User: The target is a Pteriomorphia protein containing a transcriptional coactivator p15 (PC4) C-terminal domain: MENARCNIELNNNRFVQAKEWKDQIRIDVREWELKDGKLIPTRKGISLSLNRWKLLTNSFDKLDQALAEQKDHSSHLGENVYSSVQARANCVNIRQYWLPPNETEVVPTRKGITLRPGEYAKLKDVV

The starting nanobody is: DVQLQASGGGSVQAGGSLRLSCVASQNIFDGGLMGWYRQVPGSQRERVALIFESIIRYAGSVEGRFTISRDNAKNSIYLQMNNLKPEDSAVYYCRAWFFSDYWGQGTQVTVSS

Predicted complex (target, then binder):
């Protein structure tokens, strides 16, 4: 956390951080765990280029509509990264997908985060 | 090494229901990608259902009739199959991706008209 240019709490030890890496700004959305009084990052998260971040923010209106209407939705953010709503679970998902051998459709990977509506609302306020 | 044990198959008349279970020998279902596949002799295995955390997907031919679920405490996934049709007859396999690709041994489902 100490090297973040911007660090915003979304609730439940989930944070949005703007970090510089190899002279580029990355937006990291990630779950952290409290261990012995110290927050440590977990593998549940995703690091977005500014371009991917821009595409995510452009999808907010559709994600909002999907939550309100209780309908599934998915927006492609490039490079097999998607923002989506699983209406059944009442959540927003930001996640990388991949195409397994002998499959015709991409499937989710562990590189991602599932946000509750309150956490998603706070993510939108970061803009 | 991970073992997947599928069970719950059997014979049922069209319109009936069955519930399949798949138990893993260790906890690979938390954060893992799992699914149910089926195969009729002479055909390729077909994905029936997929589950990853909140994300669930079904083949179009079973949507509305089949429900996949998981119980992390029991290291298990399930497939509830309702309104079964003769074309659902197949060997059903559970599958898990967790660093490697694991398959169960399969369980036979037979639906008579």
């Amino acid at each position: 956390m100490e090297n973040a240019r911007c660090n915003i709490e979304l609730n439940n030890n989930r944070f949005v951080q703007a970090k510089e890496w190899k002279d580029q700004i990355r937006i990291d959305v990630r779950e952290w765990e409290l261990k012995d009084g110290k927050l440590i990052p977990t593998r549940k998260g995703i690091s977005l280029s500014l371009n991917r971040w821009k595409l995510l923010t452009n999808s907010f209106d559709k994600l909002d509509q999907a939550l309100a209407e209780q309908k599934d939705h998915s927006s492609h953010l490039g490079e097999n990264v998607y923002s989506s709503v699983q209406a059944r679970a009442n959540c927003v998902n930001i996640r990388q997908y991949w195409l397994p051998p002998n499959e015709t459709e991409v499937v989710p990977t562990r590189k991602g985060i599932t946000l509750r509506p309150g956490e998603y609302a706070k993510l939108k306020d970061v803009v | 090494d991970v073992q997947l044990q599928a069970s719950g198959g059997g014979s049922v008349q069209a319109g009936g229901s069955l519930r399949l279970s798949c138990v893993a020998s260790q906890n690979i279902f938390d954060g893992g990608l799992m699914g149910w596949y089926r195969q009729v002799p002479g055909s390729q295995r077909e994905r029936v259902a997929l589950i990853f955390e909140s994300i669930i997907r079904y083949a179009g031919s079973v949507e509305g009739r089949f429900t996949i679920s998981r119980d992390n405490a029991k290291n298990s996934i399930y497939l509830q199959m309702n309104n079964l049709k003769p074309e659902d007859s197949a060997v059903y396999y559970c599958r898990a991706w967790f660093f490697s690709d694991y398959w169960g041994q399969g369980t036979q489902v037979t639906v008579s008209s």

How does it sit?

Model: With each chain numbered sequentially, the binder lies mostly along the target's loop around Glu103 to Arg110. Binder Leu33, Leu50, Phe52 and Ile55 gather around target Val107 and Pro108, while binder Tyr37, Arg47 and Arg95 meet target Glu103. All structures and outcomes here are computed, not measured. Each round is compared with the template, the best design so far.

User: Binder Ile55 rests against target Gln86 and Pro108, and binder Phe99 grazes target Arg110. Suppose I55V and F99M are introduced. What happens to binding?

Model: It probably weakens greatly. The model finds no reliable placement for the binder. Shortening Ile55 may loosen the packing, but the edits cannot be separated.

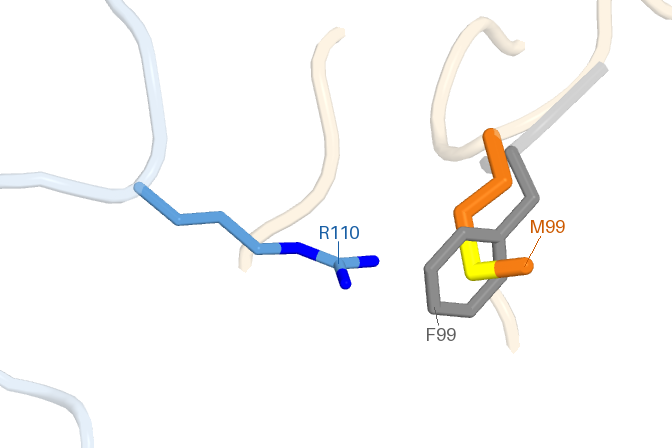
F99M near target Arg110, overlaid on the earlier pose, with the old side chain gray, the new orange and target residues blue. Only one of the repeated predictions is pictured each time, with dashes for its possible hydrogen bonds; the description keeps to bonds found in a majority of the models.

User: Binder Arg95 forms a salt bridge with target Glu103. What's the effect of R95K?

Model: Strongly negative, the prediction says, and the pose becomes uncertain. Lysine keeps the charge, so arginine's reach and forked hydrogen-bonding tip probably matter.

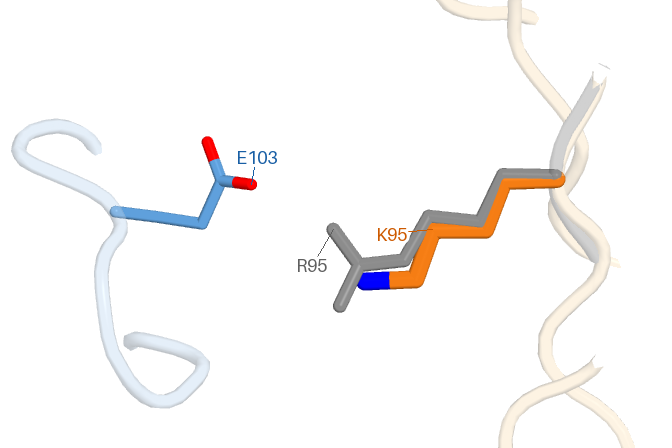
R95K near target Glu103, overlaid on the earlier pose.

User: Binder Phe98 only brushes target Arg110. Does F98D help?

Model: Yes, predicted binding goes up, and this becomes the template. Asp98 forms a salt bridge with Arg110, and binder Arg47 gains a hydrogen bond to target Glu105's backbone. Pairing opposite charges plausibly helps.

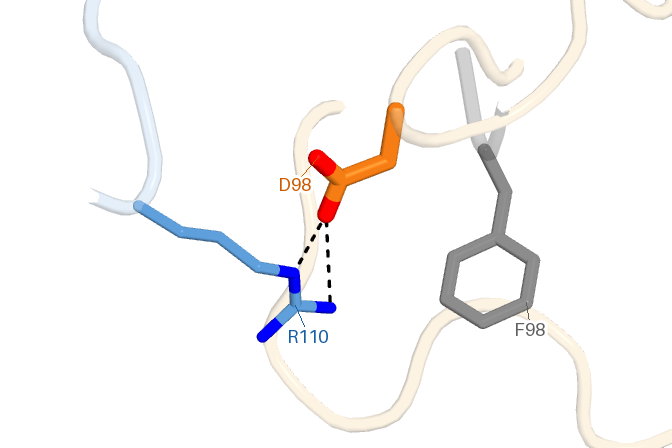
F98D beside target Arg110.

User: Binder Leu33 touches target Val107 and Pro108, and binder Ser54 hydrogen-bonds to target Gln86. Would L33A with S54V bind any differently?

Model: Yes, more strongly in the model, so both edits carry forward. Ala33 still touches Pro108, which binder Leu50 now reaches too, and Val54 lies against target Gln86 and Ala89. Better nonpolar packing may outweigh the lost hydrogen bond, though neither edit can take sole credit.

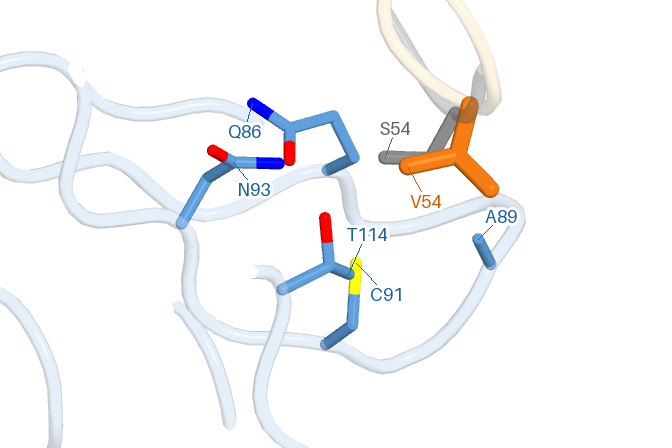
S54V near target Gln86 and Ala89.

User: Binder Ile55 now contacts target Gln86, Asn93 and Pro108. Suppose it gets I55T?

Model: Binding likely falls a long way. Thr55 hydrogen-bonds to Gln86 but loses isoleucine's packing, and binder Val54 also leaves Gln86. A small polar side chain seems unable to fill this spot.

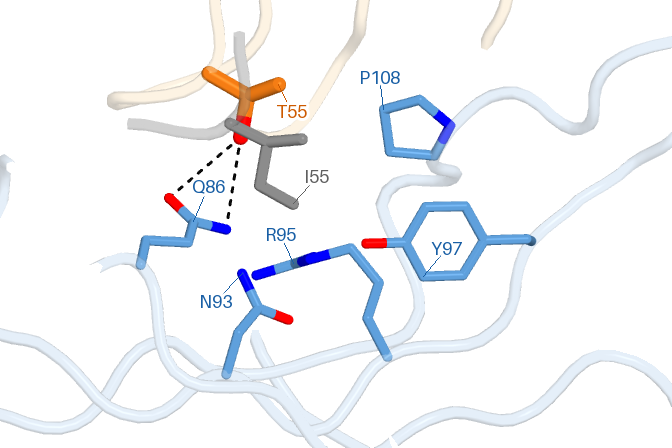
I55T near target Gln86, Asn93 and Pro108.

User: Binder Ala33 touches target Pro108, and binder Glu53 pairs with the target's Arg95. What's the effect of A33R with E53I?

Model: Negative, as predicted. Arg33 reaches target Val107 and Pro108's backbone, but Ile53 cannot form the salt bridge, and binder Trp97 leaves target Trp98 and Val107. The lost charge pair or crowding by arginine could be responsible.

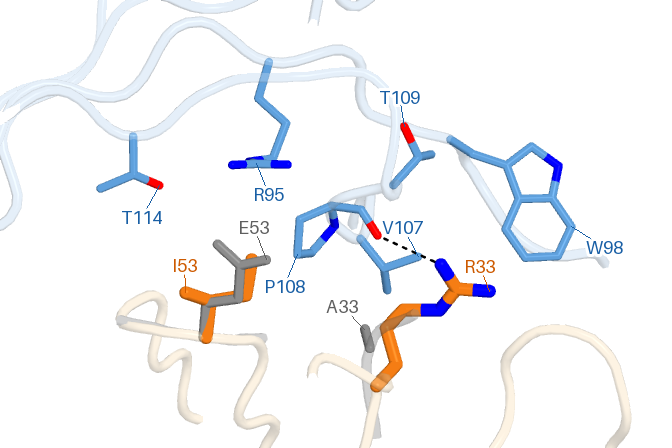
A33R and E53I near target Arg95, Val107 and Pro108.

User: With binder Ala33 on target Pro108 and binder Ile55 on target Gln86, Asn93 and Pro108, does A33L plus I55T improve binding?

Model: No, predicted binding is far worse, with no dependable pose. I55T alone is already costly, and restoring leucine does not rescue it.

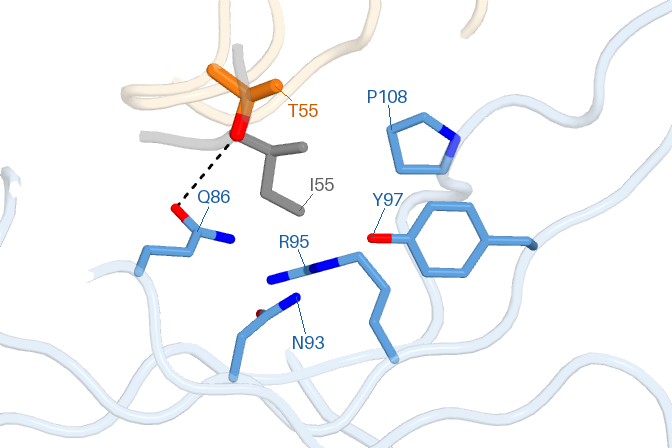
I55T among target Gln86, Asn93 and Pro108.

User: Binder Gly32 skims target Arg110, and binder Arg57 has no lasting contact. Would G32A with R57Q make a difference?

Model: Essentially none is predicted, so the template stays. Ala32 makes no consistent contact, and Gln57 just grazes target Tyr97 and Val106. Both positions appear peripheral.

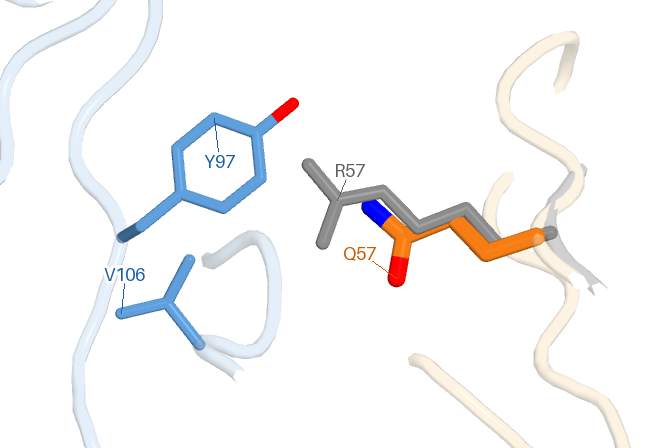
R57Q near target Tyr97 and Val106.

User: Binder Trp97 lies against target Trp98 and Val107. Suppose W97P goes in?

Model: Binding probably changes little, and the edit is not kept. Proline holds on to Val107 but loses Trp98, suggesting that the large ring is dispensable.

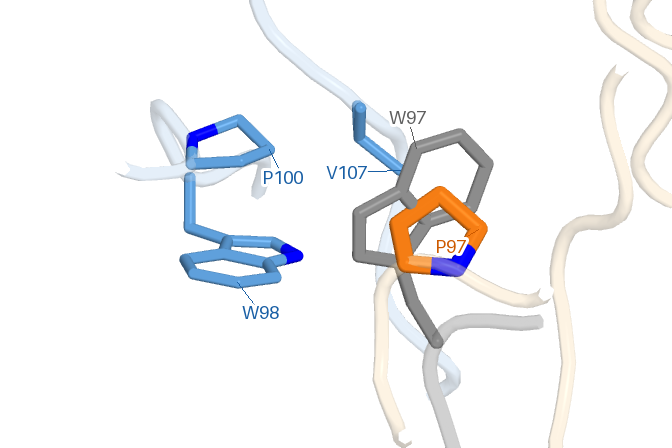
W97P near target Trp98 and Val107.

User: Binder Asp98 has its salt bridge with target Arg110, which binder Phe99 now leans on. What's the effect of D98Y with F99Y?

Model: Positive in the prediction, making this the template. Tyr98 has no stable target contact, while Tyr99 stays on Arg110 and hydrogen-bonds to target Arg43. That bond may help, but the edits come together. The salt bridge is evidently not essential.

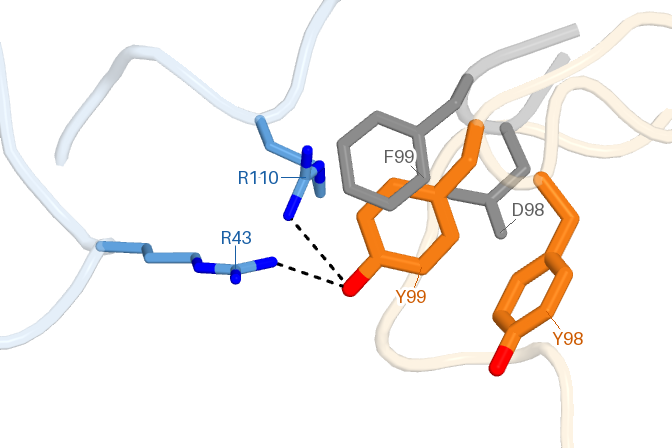
D98Y and F99Y near target Arg43 and Arg110.

User: Binder Asp30 brushes target Arg110, and binder Tyr99 contacts target Arg43 and Arg110. Does D30N with Y99L bind better?

Model: No, predicted binding stays about the same, as does the template. Neither new residue keeps a regular contact. That casts doubt on Tyr99's hydrogen bond as the source of the previous gain, which the contacts leave unexplained.

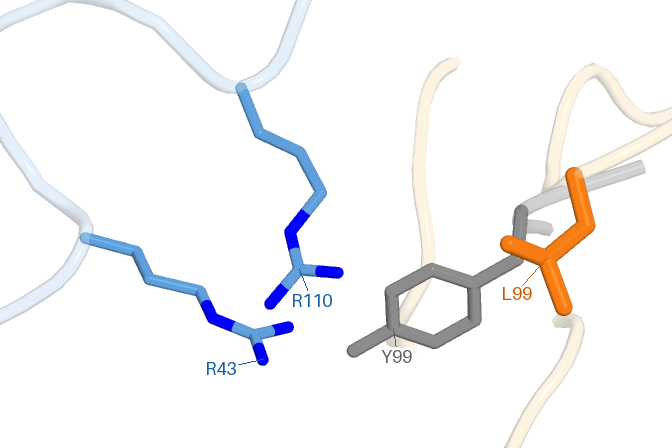
Y99L near target Arg43 and Arg110.

User: Binder Leu50 covers target Val107 and Pro108, and binder Phe52 sits against target Arg95 and Pro108 to Arg110. Would L50T with F52W change binding?

Model: Yes, it is predicted to be much weaker, without a trustworthy pose. Threonine may leave a gap, or tryptophan may be too bulky for this closely packed patch.

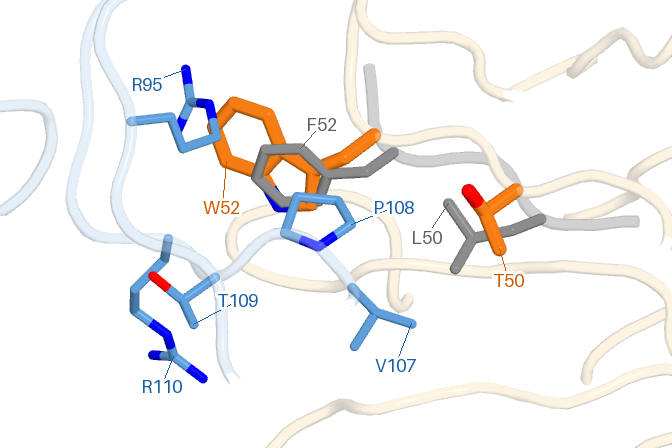
L50T and F52W near target Arg95 and Val107 to Arg110.

User: Binder Ala33 now lightly touches target Val107 and Pro108, where binder Leu50 packs. Suppose A33T and L50K are introduced?

Model: Binding likely drops sharply. Thr33 touches Val107, and Lys50 trades leucine's packing for a salt bridge with target Glu105 and a hydrogen bond to target Val106's backbone. Binder Tyr37 and Arg47 lose target Glu103. The new polar contacts seem a poor exchange.

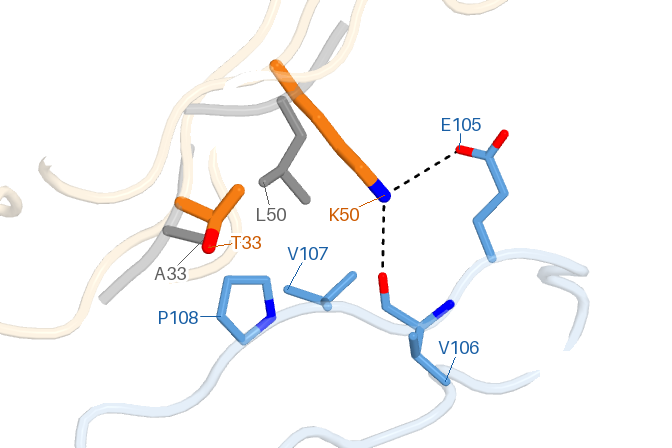
A33T and L50K near target Glu105 to Pro108.

User: Binder Asp30 is in faint contact with target Arg110. What's the effect of D30T alone?

Model: Neutral in the model, so the template stands. Threonine's contact is just as faint, and the charge here seems to contribute little.

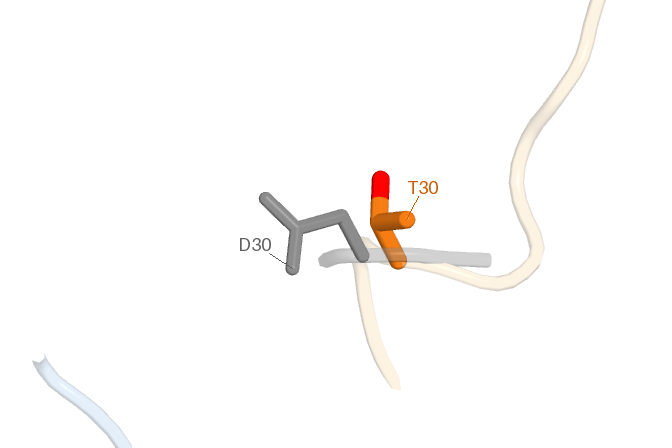
D30T, with no target residue close enough to draw.

User: Binder Leu50 rests on target Val107 and Pro108, and binder Ile55 on target Gln86 and Pro108. Does L50M with I55R help?

Model: No, it is expected to bind far worse, and no convincing pose emerges. Arginine puts a long, charged group near the target's own Arg95, which may be unfavorable, though methionine could share the blame.

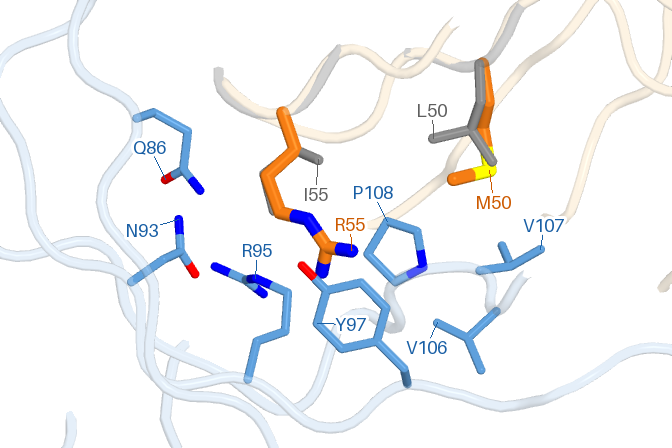
L50M and I55R near target Gln86, Arg95, Val107 and Pro108, overlaid on the earlier pose.

User: Binder Arg95 still pairs with target Glu103. Would R95Y bind any differently?

Model: Yes, far more weakly by prediction. Tyr95 makes no sustained contact, and binder Tyr37 also loses Glu103. A new salt bridge from binder Arg57 to target Glu105 does not compensate. Together with the lysine result, this suggests a need for both arginine's charge and its shape.

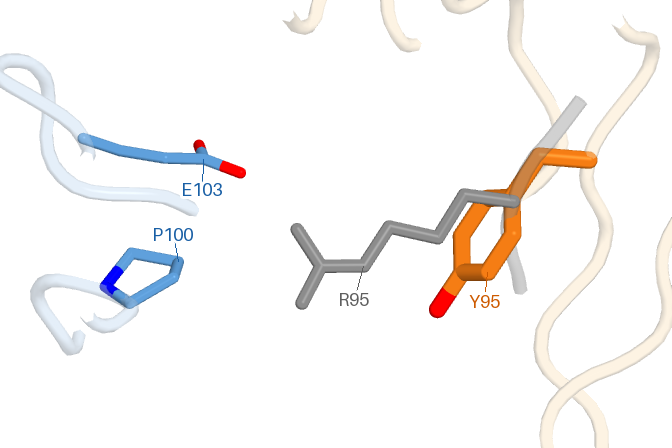
R95Y near target Pro100 and Glu103.

User: Which design comes out best?

Model: The one carrying L33A, S54V, F98Y and F99Y relative to the start. It is predicted to bind far better than the starting design, with a confidently modelled interface: DVQLQASGGGSVQAGGSLRLSCVASQNIFDGGAMGWYRQVPGSQRERVALIFEVIIRYAGSVEGRFTISRDNAKNSIYLQMNNLKPEDSAVYYCRAWYYSDYWGQGTQVTVSS

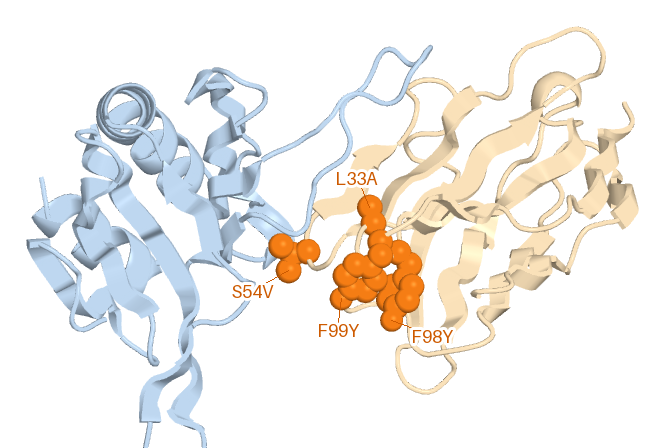
The final complex, with the target pale blue, the binder pale orange and side chains that differ from the start as orange spheres.

User: What does this target want from a binder?

Model: The predictions favor a polar anchor beside a snug nonpolar patch. The anchor is binder Arg95 on target Glu103, supported by framework Tyr37 and Arg47, which are never edited here. The patch is binder Leu50, Phe52 and Ile55 in CDR2, packed around target Val107, Pro108 and Gln86. The case for Ile55 is clearest, since the other two change only in paired edits.

Nearby, the predictions favor small Ala33 together with nonpolar Val54, and keeping binder Glu53 opposite the target's Arg95. Tyrosines at binder positions 98 and 99 do well as a pair, though their contacts seem optional, and binder positions 30, 32, 57 and 97 tolerate the changes tried.

They argue against replacing binder Arg95, even with lysine, and against shrinking the patch residues or making them polar, even when that adds a hydrogen bond or salt bridge.